User: The target is a DUF4440 domain-containing protein from Flavobacteriaceae.

Target sequence: MKTLFLSVLAGLLLVSCTNKQTTEQRKQEETNLMETSRKWSKAFSTEKYFSFIGEDGIMMAPDQPLLQGHEKIRNVLEQFQSLPGFNVTWEPQEVFVSNSGDLGYTIDKMLVNFDDTDGNTVNQFEKVVSIWKKDKNGEWKMAVDIWNADPTLTSINK

Starting minibinder: VEELKSFLKTLKDKGVRASIFEVMIIYQGLEKEIKDNPELSEEAEELIEEAKELIKELIKEKDAQ

Predicted structure:
């Protein structure tokens, strides 16, 4: 059914009640944000990774001081990436976008790998919340990222 | 040698509160320094092996959560 016709039939009122388009627009923004998160995961270990992070973006690792801003995040990430076998992959599971369309969150499953001191692979599964805000260009940027271990996970897939 | 002793003391003092990633980064740097200076003492070799064992125990303890 074309709910858009019903909105138009409510007259120019759809335009004057822009909120009638908000639900469909919000669903599209949720789709866009999920895809942004997937693109961000694929950009890991590349310079493009930082283009998804707000200039004042915050990362909160378990039991560590928070990191704020690209410089501090880059310094720590480069150290992690020097570890043999280090890799991170995630898949967003849930998404929400506010009625205003400029704030949202994702909940992800994340896998972190690294090699221990004997060269054996260690796998750690994490649950993640990412808070996203649109920048001045309308692009979704990570504002706050927090994660911790989830021992019940065995895969990042749905 | 002195850096290794300081590292070991930190591992022992923090225990499970230590960040495994920070610990691994420091360990990697110390191990590389030992490899790059093959005339280092037996004491340095023994200390790095002790650190390796402590890191393995730390990984186990964090996984046993």
């Amino acid at each position: 059914m074309k709910t858009l016709f019903l909105s138009v039939l409510a007259g120019l009122l759809l335009v004057s009640c822009t909120n009638k388009q908000t639900t469909e627009q919000r669903k599209q923004e949720e789709t866009n944000l999920m895809e942004t998160s997937r693109k961000w995961s694929k950009a890991f270990s590349t310079e493009k990774y930082f283009s998804f992070i707000g200039e004042d973006g915050i990362m909160m690792a378990p039991d560590q001081p928070l990191l704020q801003g690209h410089e501090k995040i880059r310094n720590v990430l480069e150290q992690f990436q020097s570890l043999p076998g280090f890799n991170v992959t995630w898949e967003p599971q849930e998404v929400f976008v506010s009625n205003s369309g400029d704030l949202g969150y994702t909940i992800d499953k994340m896998l972190v790998n690294f090699d221990d001191t004997d060269g054996n692979t260690v796998n750690q599964f994490e649950k993640v919340v990412s808070i996203w805000k649109k920048d001045k260009n309308g692009e979704w940027k990570m504002a706050v990222d927090i994660w911790n271990a989830d021992p019940t996970l065995t895969s990042i897939n749905k | 040698v002195e850096e290794l002793k300081s590292f070991l003391k930190t591992l022992k003092d923090k225990g499970v509160r230590a960040s495994i990633f920070e610990v691994m980064i420091i360990y990697q740097g110390l191990e590389k320094e030992i490899k790059d200076n093959p005339e280092l003492s037996e004491e340095a070799e023994e200390l790095i092996e002790e650190a390796k064992e402590l890191i393995k125990e730390l990984i186990k303890e964090k996984d046993a959560q």

All structures and binding outcomes here are computed, not measured.

Is F21M/Q28V likely to gain or lose affinity? Binder Phe21 sits against the target's Phe80, Phe86, Val112 and Phe114, while Gln28, also in helix 2, touches Leu83 and hydrogen-bonds to the Ser82 backbone.

Expert: Likely neither; predicted affinity holds, and the starting design remains the parent. Met21 keeps those hydrophobic partners and adds Leu83, while Val28 loses the hydrogen bond. The effects may offset each other.

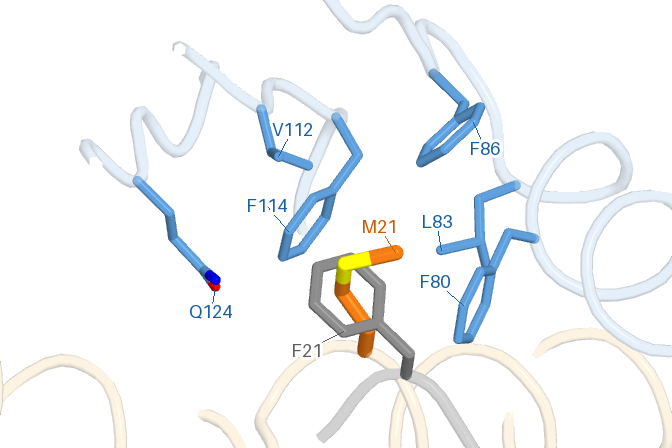
F21M among target Phe80, Leu83, Phe86, Val112 and Phe114, with the old side chain gray, the new one orange and target residues blue. The close-ups each come from a single predicted structure, whose polar contacts are dashed; the text goes by what most predictions agree on, which may be fewer bonds.

User: Could I20M boost binding? Ile20, in helix 2, rests on the target's Phe114.

Expert: Yes, it is predicted to, and this mutant becomes the parent. Met20 keeps Phe114 and also reaches target Gln124, probably because its longer, flexible chain can span both.

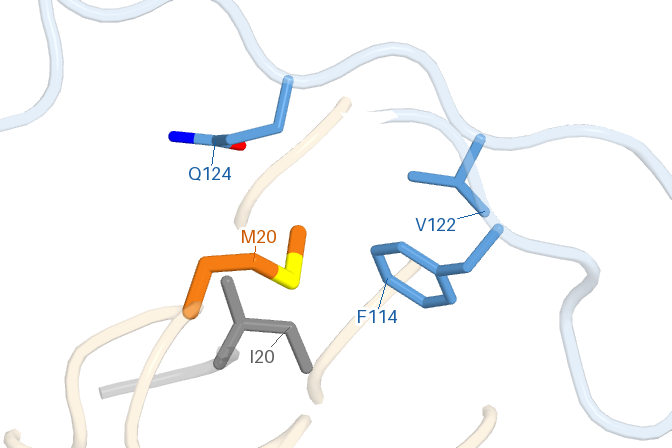
I20M beside target Phe114, Val122 and Gln124, with the old binder laid onto the new pose.

User: Does D63F make the binder weaker? Its Asp63, in helix 3, only grazes the target's Val122 and Asn123.

Expert: Yes, weaker in the prediction. Phe63 does settle against Val122, so the contacts don't explain the loss. A large nonpolar ring may be too exposed there.

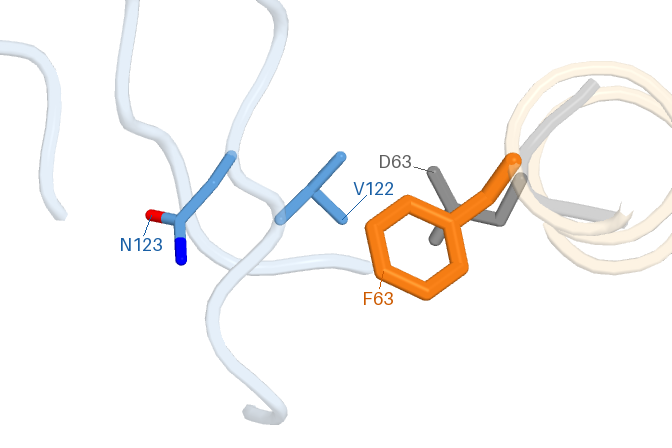
D63F near target Val122 and Asn123.

User: Is Y27S likely to gain or lose affinity? Tyr27, in helix 2, touches target Leu83, Pro84, Phe114, Asp116 and Thr117, and hydrogen-bonds to the backbone from Asp115 to Thr117.

Expert: It is expected to lose a great deal. Ser27 merely brushes Leu83, and helix 3 loses contacts with Asp116 and Thr117. Serine seems too short to bridge the two target loops.

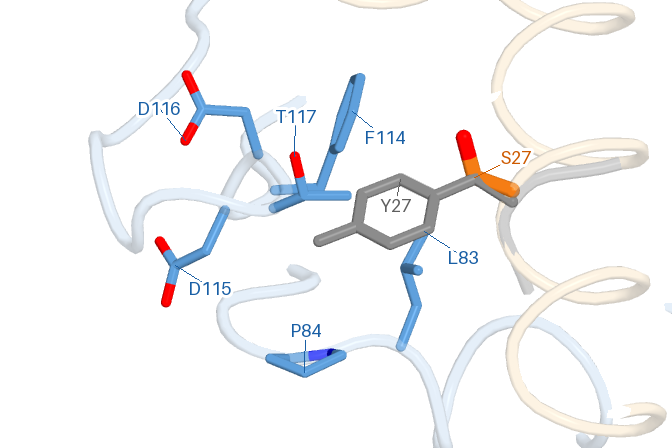
Y27S with target Leu83, Pro84 and Phe114 through Thr117.

User: Could Y27F, which removes only the hydroxyl from that tyrosine, boost binding?

Expert: No, modelled binding drops. The pose shifts, rearranging the contacts of binder Met20 and Phe21, and Phe27 touches only target Thr117. The hydroxyl may hold the ring where it can meet Leu83 and Phe114.

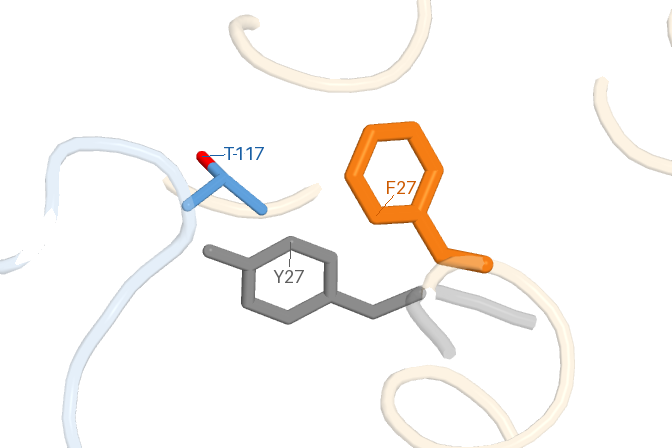
Y27F beside target Thr117, with the old binder laid onto the new pose.

User: Does Q28A weaken the binder? In the parent, Gln28 lies against target Gln79, Phe80 and Leu83.

Expert: No, it is predicted to bind more strongly, and Q28A is carried forward. Ala28 retains Phe80 and Leu83. A small, helix-favoring residue probably fits this close approach to the target's helix without the cost of immobilizing a long polar chain.

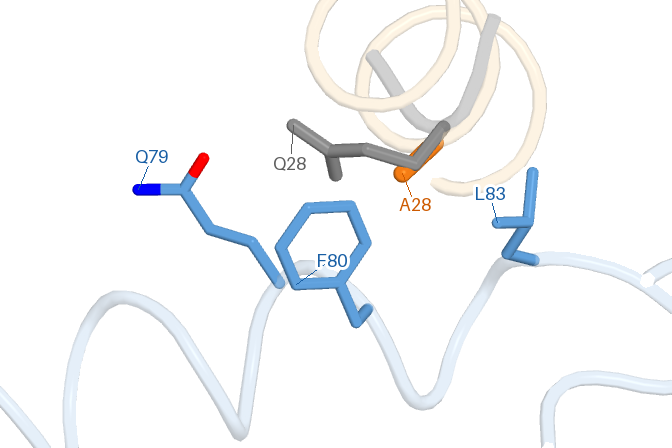
Q28A facing target Gln79, Phe80 and Leu83.

User: Would E53K gain or lose affinity? Glu53, in helix 3, has no lasting contact with the target.

Expert: Neither; computed affinity is about level, so the parent stays. Lys53 doesn't engage the target either, which is probably why reversing the charge matters little.

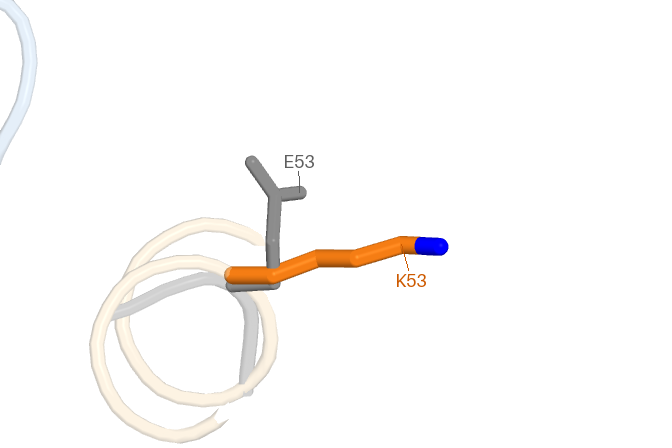
E53K, with no target residue close enough to draw.

User: Could I25L/D63Q boost binding? Ile25, in helix 2, touches target Gln64 and Phe80, while binder Asp63 skims the target's Val122, Asn123 and Gln124.

Expert: Yes, predicted binding improves, and both mutations join the parent. Leu25 meets target Gln79 and Phe80, and Gln63 rests on Val122, though binder Ala28 loses Phe80. Leucine may suit the helix better, and glutamine reaches farther than aspartate, but their contributions can't be separated.

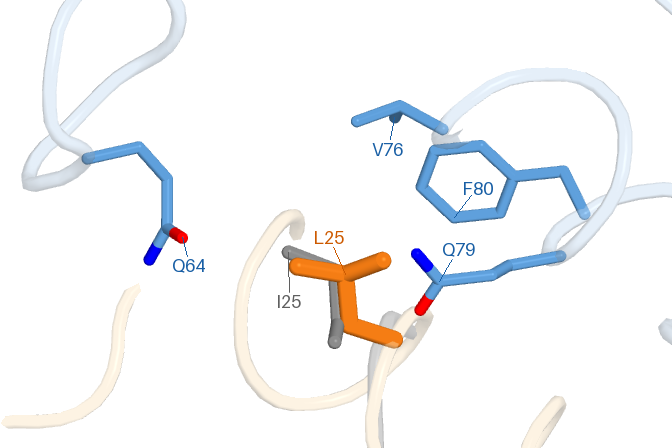
I25L among target Gln64, Val76, Gln79 and Phe80.

User: Does V16A/E31I make it weaker? Val16 is in a loop with no steady target contact, and Glu31, in helix 2, touches target Ser82 and Pro84.

Expert: No, modelled binding is essentially unchanged, and the parent is retained. Ile31 trades Pro84 for target Leu83. Binder Phe21 gains target Val76, while Tyr27 loses its hydrogen bond to Thr117, so the changes may balance.

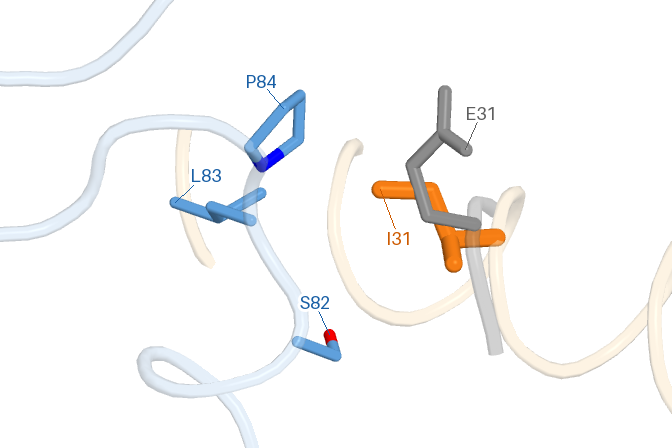
E31I beside target Ser82, Leu83 and Pro84.

User: Is K32N likely to gain or lose affinity? Lys32, in helix 2, only just reaches target Ser82.

Expert: Affinity is expected to hold, and the mutation isn't kept. Asn32 makes only glancing contact with target Gln79 and Ser82, suggesting a peripheral position.

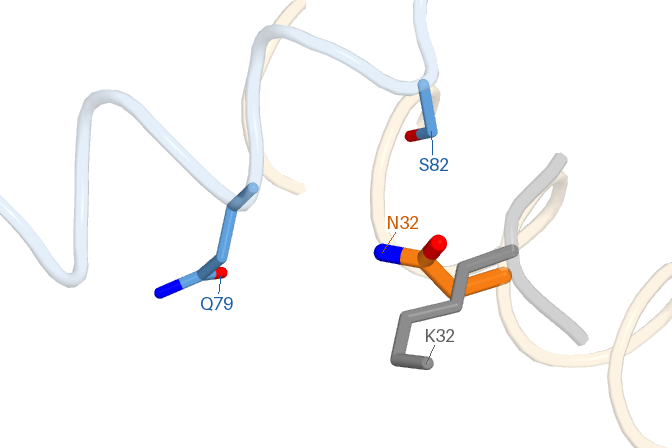
K32N near target Gln79 and Ser82.

User: Could E31I/E33Y boost binding? Glu31 still touches target Ser82 and Pro84, and Glu33, on the same helix, has no regular partner on the target.

Expert: Yes, the prediction improves, making this the parent. Ile31 lies against target Ser82 and Leu83, plausibly a better hydrophobic match, while Tyr33 makes no steady contact. Yet V16A/E31I shows the same contact changes without a gain, so contacts don't explain the difference, and neither mutation earns sole credit.

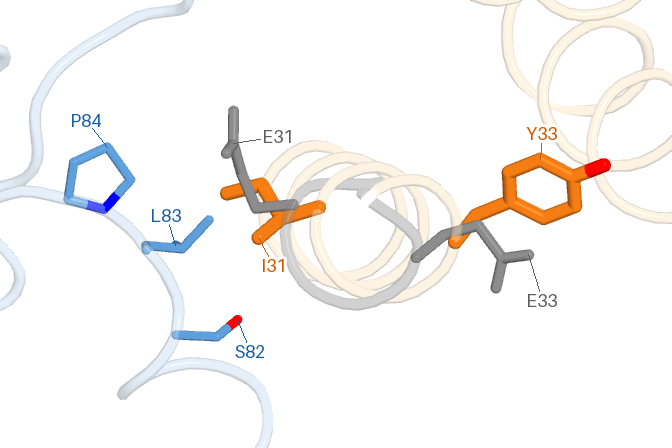
E31I/E33Y with target Ser82, Leu83 and Pro84.

User: Does Y27N weaken this parent? Tyr27 still spans target Leu83, Pro84, Phe114, Asp116 and Thr117, with hydrogen bonds to the Asp115 and Asp116 backbone.

Expert: Yes, it is predicted to be weaker. Asn27 keeps only Leu83, and binder Ile31 loses target Ser82. A short polar amide apparently cannot fill the space across to Phe114.

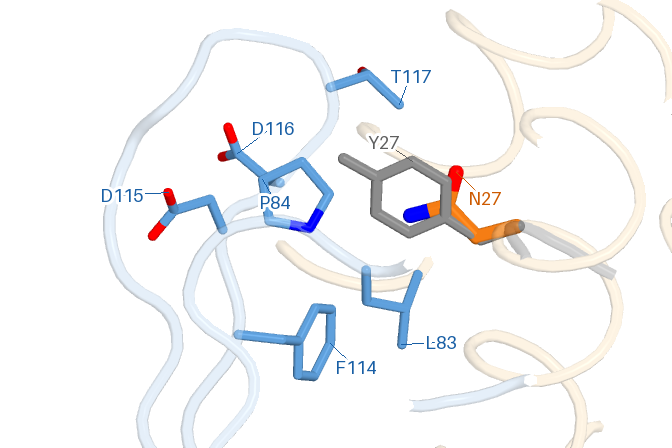
Y27N with target Leu83, Pro84 and Phe114 through Thr117.

User: Would Y27M, replacing that same tyrosine, gain or lose affinity?

Expert: Likely neither; computed affinity holds, and the parent keeps Tyr27. Met27 reaches target Leu83, Phe114 and Asp116 without tyrosine's hydrogen bonds. This suggests that covering those residues matters more than the bonds themselves.

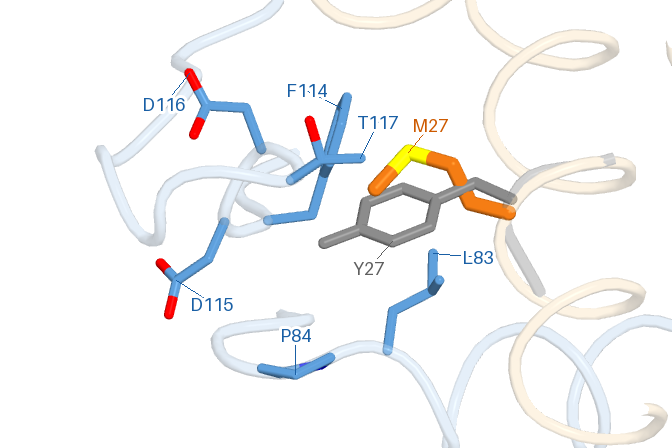
Y27M with target Leu83, Pro84 and Phe114 through Thr117.

User: Could L25I/I59M boost binding? Leu25 now touches only target Phe80, and Ile59, in helix 3, sits on target Phe114, Asp116 and Val122.

Expert: No, it is expected to reduce binding. Ile25 adds target Gln64, but Met59 loses Val122, and helix 3 also gives up a Thr117 contact and a hydrogen bond to target Gln124. That helix may seat less well, although the reversion at 25 could also contribute.

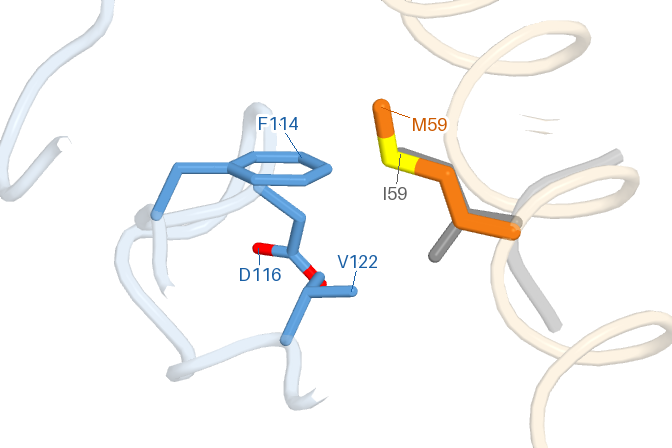
I59M against target Phe114, Asp116 and Val122.

User: Does L25F/A28I make it weaker? Leu25 touches target Phe80, and Ala28 touches target Gln79 and Leu83.

Expert: Yes, modelled binding is weaker. Phe25 adds target Gln64 and Val76, and Ile28 adds Phe80, but binder Phe21 loses Ala61, Gln64 and Val76. The bulkier pair may crowd that ring out of its place.

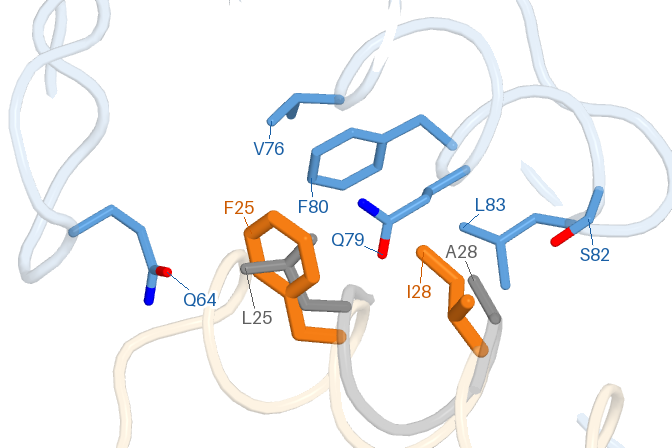
L25F/A28I among target Gln64, Val76, Gln79, Phe80 and Leu83.

User: Is Y27H/Q63P likely to gain or lose affinity? Tyr27 bridges the two target loops, and Gln63 touches target Val122 while hydrogen-bonding to Gln124 and the Asn123 backbone.

Expert: A large loss is predicted. His27 keeps target Leu83, Asp116 and Thr117 but loses Pro84, Phe114 and the hydrogen bonds. Pro63 has no steady contact and may disrupt the end of helix 3. Either mutation could be responsible.

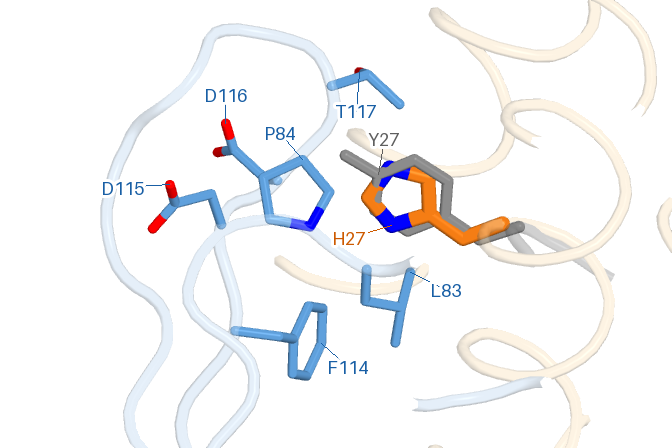
Y27H with target Leu83, Pro84 and Phe114 through Thr117.

User: Could F21I/A28K boost binding? Phe21 nestles among target Ala61, Gln64, Val76, Phe80 and Trp147, and Ala28 meets Gln79 and Leu83.

Expert: No, computed binding falls sharply. Ile21 touches only target Pro62, Gln64 and Phe80, and Lys28 only Gln79. Isoleucine probably underfills the pocket, and lysine may be too long and polar beside Leu83, but the two effects aren't separated.

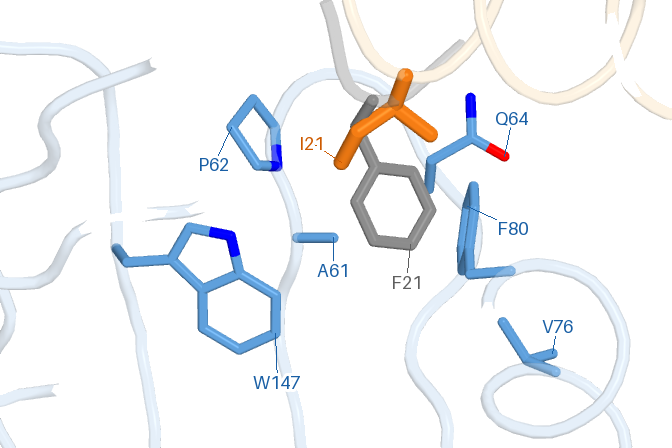
F21I among target Ala61, Pro62, Gln64, Val76, Phe80 and Trp147.

User: Does M24V/K52Y weaken the binder? Met24, in helix 2, contacts target Phe80, Leu83, Phe86, Val112 and Phe114. Lys52, in helix 3, touches target Thr117 and bonds to it through its own backbone.

Expert: Yes, it is predicted to be much weaker. Val24 misses Phe86 and Val112, and Tyr52 keeps Thr117 without the hydrogen bond. Valine may leave a hollow in the hydrophobic center, though K52Y could share the blame.

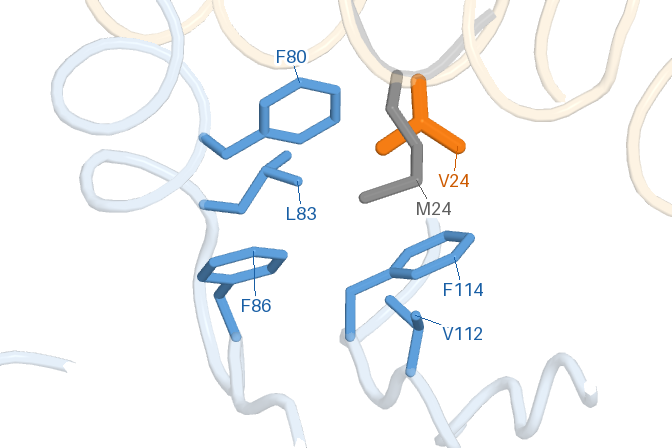
M24V among target Phe80, Leu83, Phe86, Val112 and Phe114.

User: Would M20H gain or lose affinity? Met20 lies across target Phe114 and Gln124.

Expert: It is expected to lose heavily. His20 keeps only Gln124, while binder Gln63 loses its hydrogen bond to that residue and Ile31 leaves target Leu83. A rigid, polar ring seems a poor substitute for a flexible, nonpolar chain against Phe114.

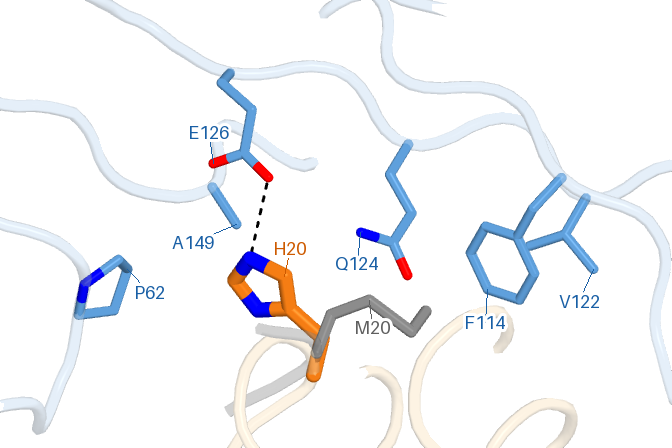
M20H near target Pro62, Phe114, Val122 and Gln124.

User: Which design comes out best overall?

Expert: The one carrying I20M/I25L/Q28A/E31I/E33Y/D63Q. It is predicted to bind far better than the start, and its interface is confidently modelled.

Its sequence: VEELKSFLKTLKDKGVRASMFEVMLIYAGLIKYIKDNPELSEEAEELIEEAKELIKELIKEKQAQ

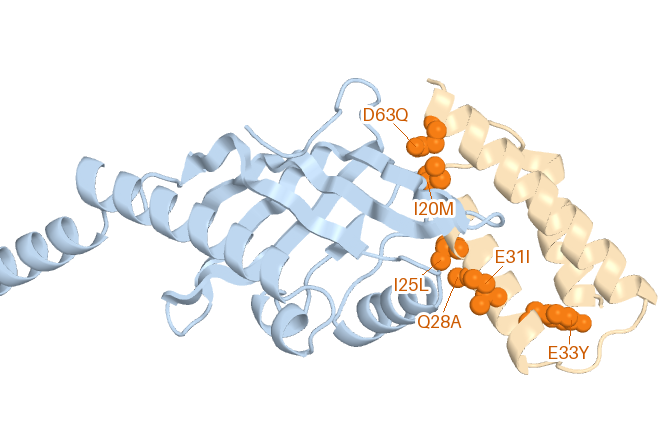
The whole final complex, with the target pale blue, the binder pale orange and side chains that differ from the start as orange spheres.

User: What does this target want from a binder?

Expert: The predictions favor a hydrophobic face on helix 2 covering the target's Phe80, Leu83 and Phe114. That means long, flexible methionines at binder positions 20 and 24, and phenylalanine at 21, where methionine appears tolerable in a double mutant. Position 27 needs to span target Leu83, Phe114 and Asp116, as tyrosine and methionine do. Small alanine is favored at 28, while Leu25, Ile31 and the noncontacting Tyr33 have support only from paired mutations.

On helix 3, the favored design holds target Thr117 with Lys52 and Ile55, and forms a salt bridge from Lys56 to target Asp118. Its Ile59 covers Phe114 and Val122, and Gln63 hydrogen-bonds to the neighboring target strand.

The predictions disfavor histidine at 20, serine, asparagine or phenylalanine at 27, and phenylalanine at 63. With less certainty, since they come in pairs, they also argue against shorter branched residues at 21 and 24, added bulk at both 25 and 28, and proline at 63.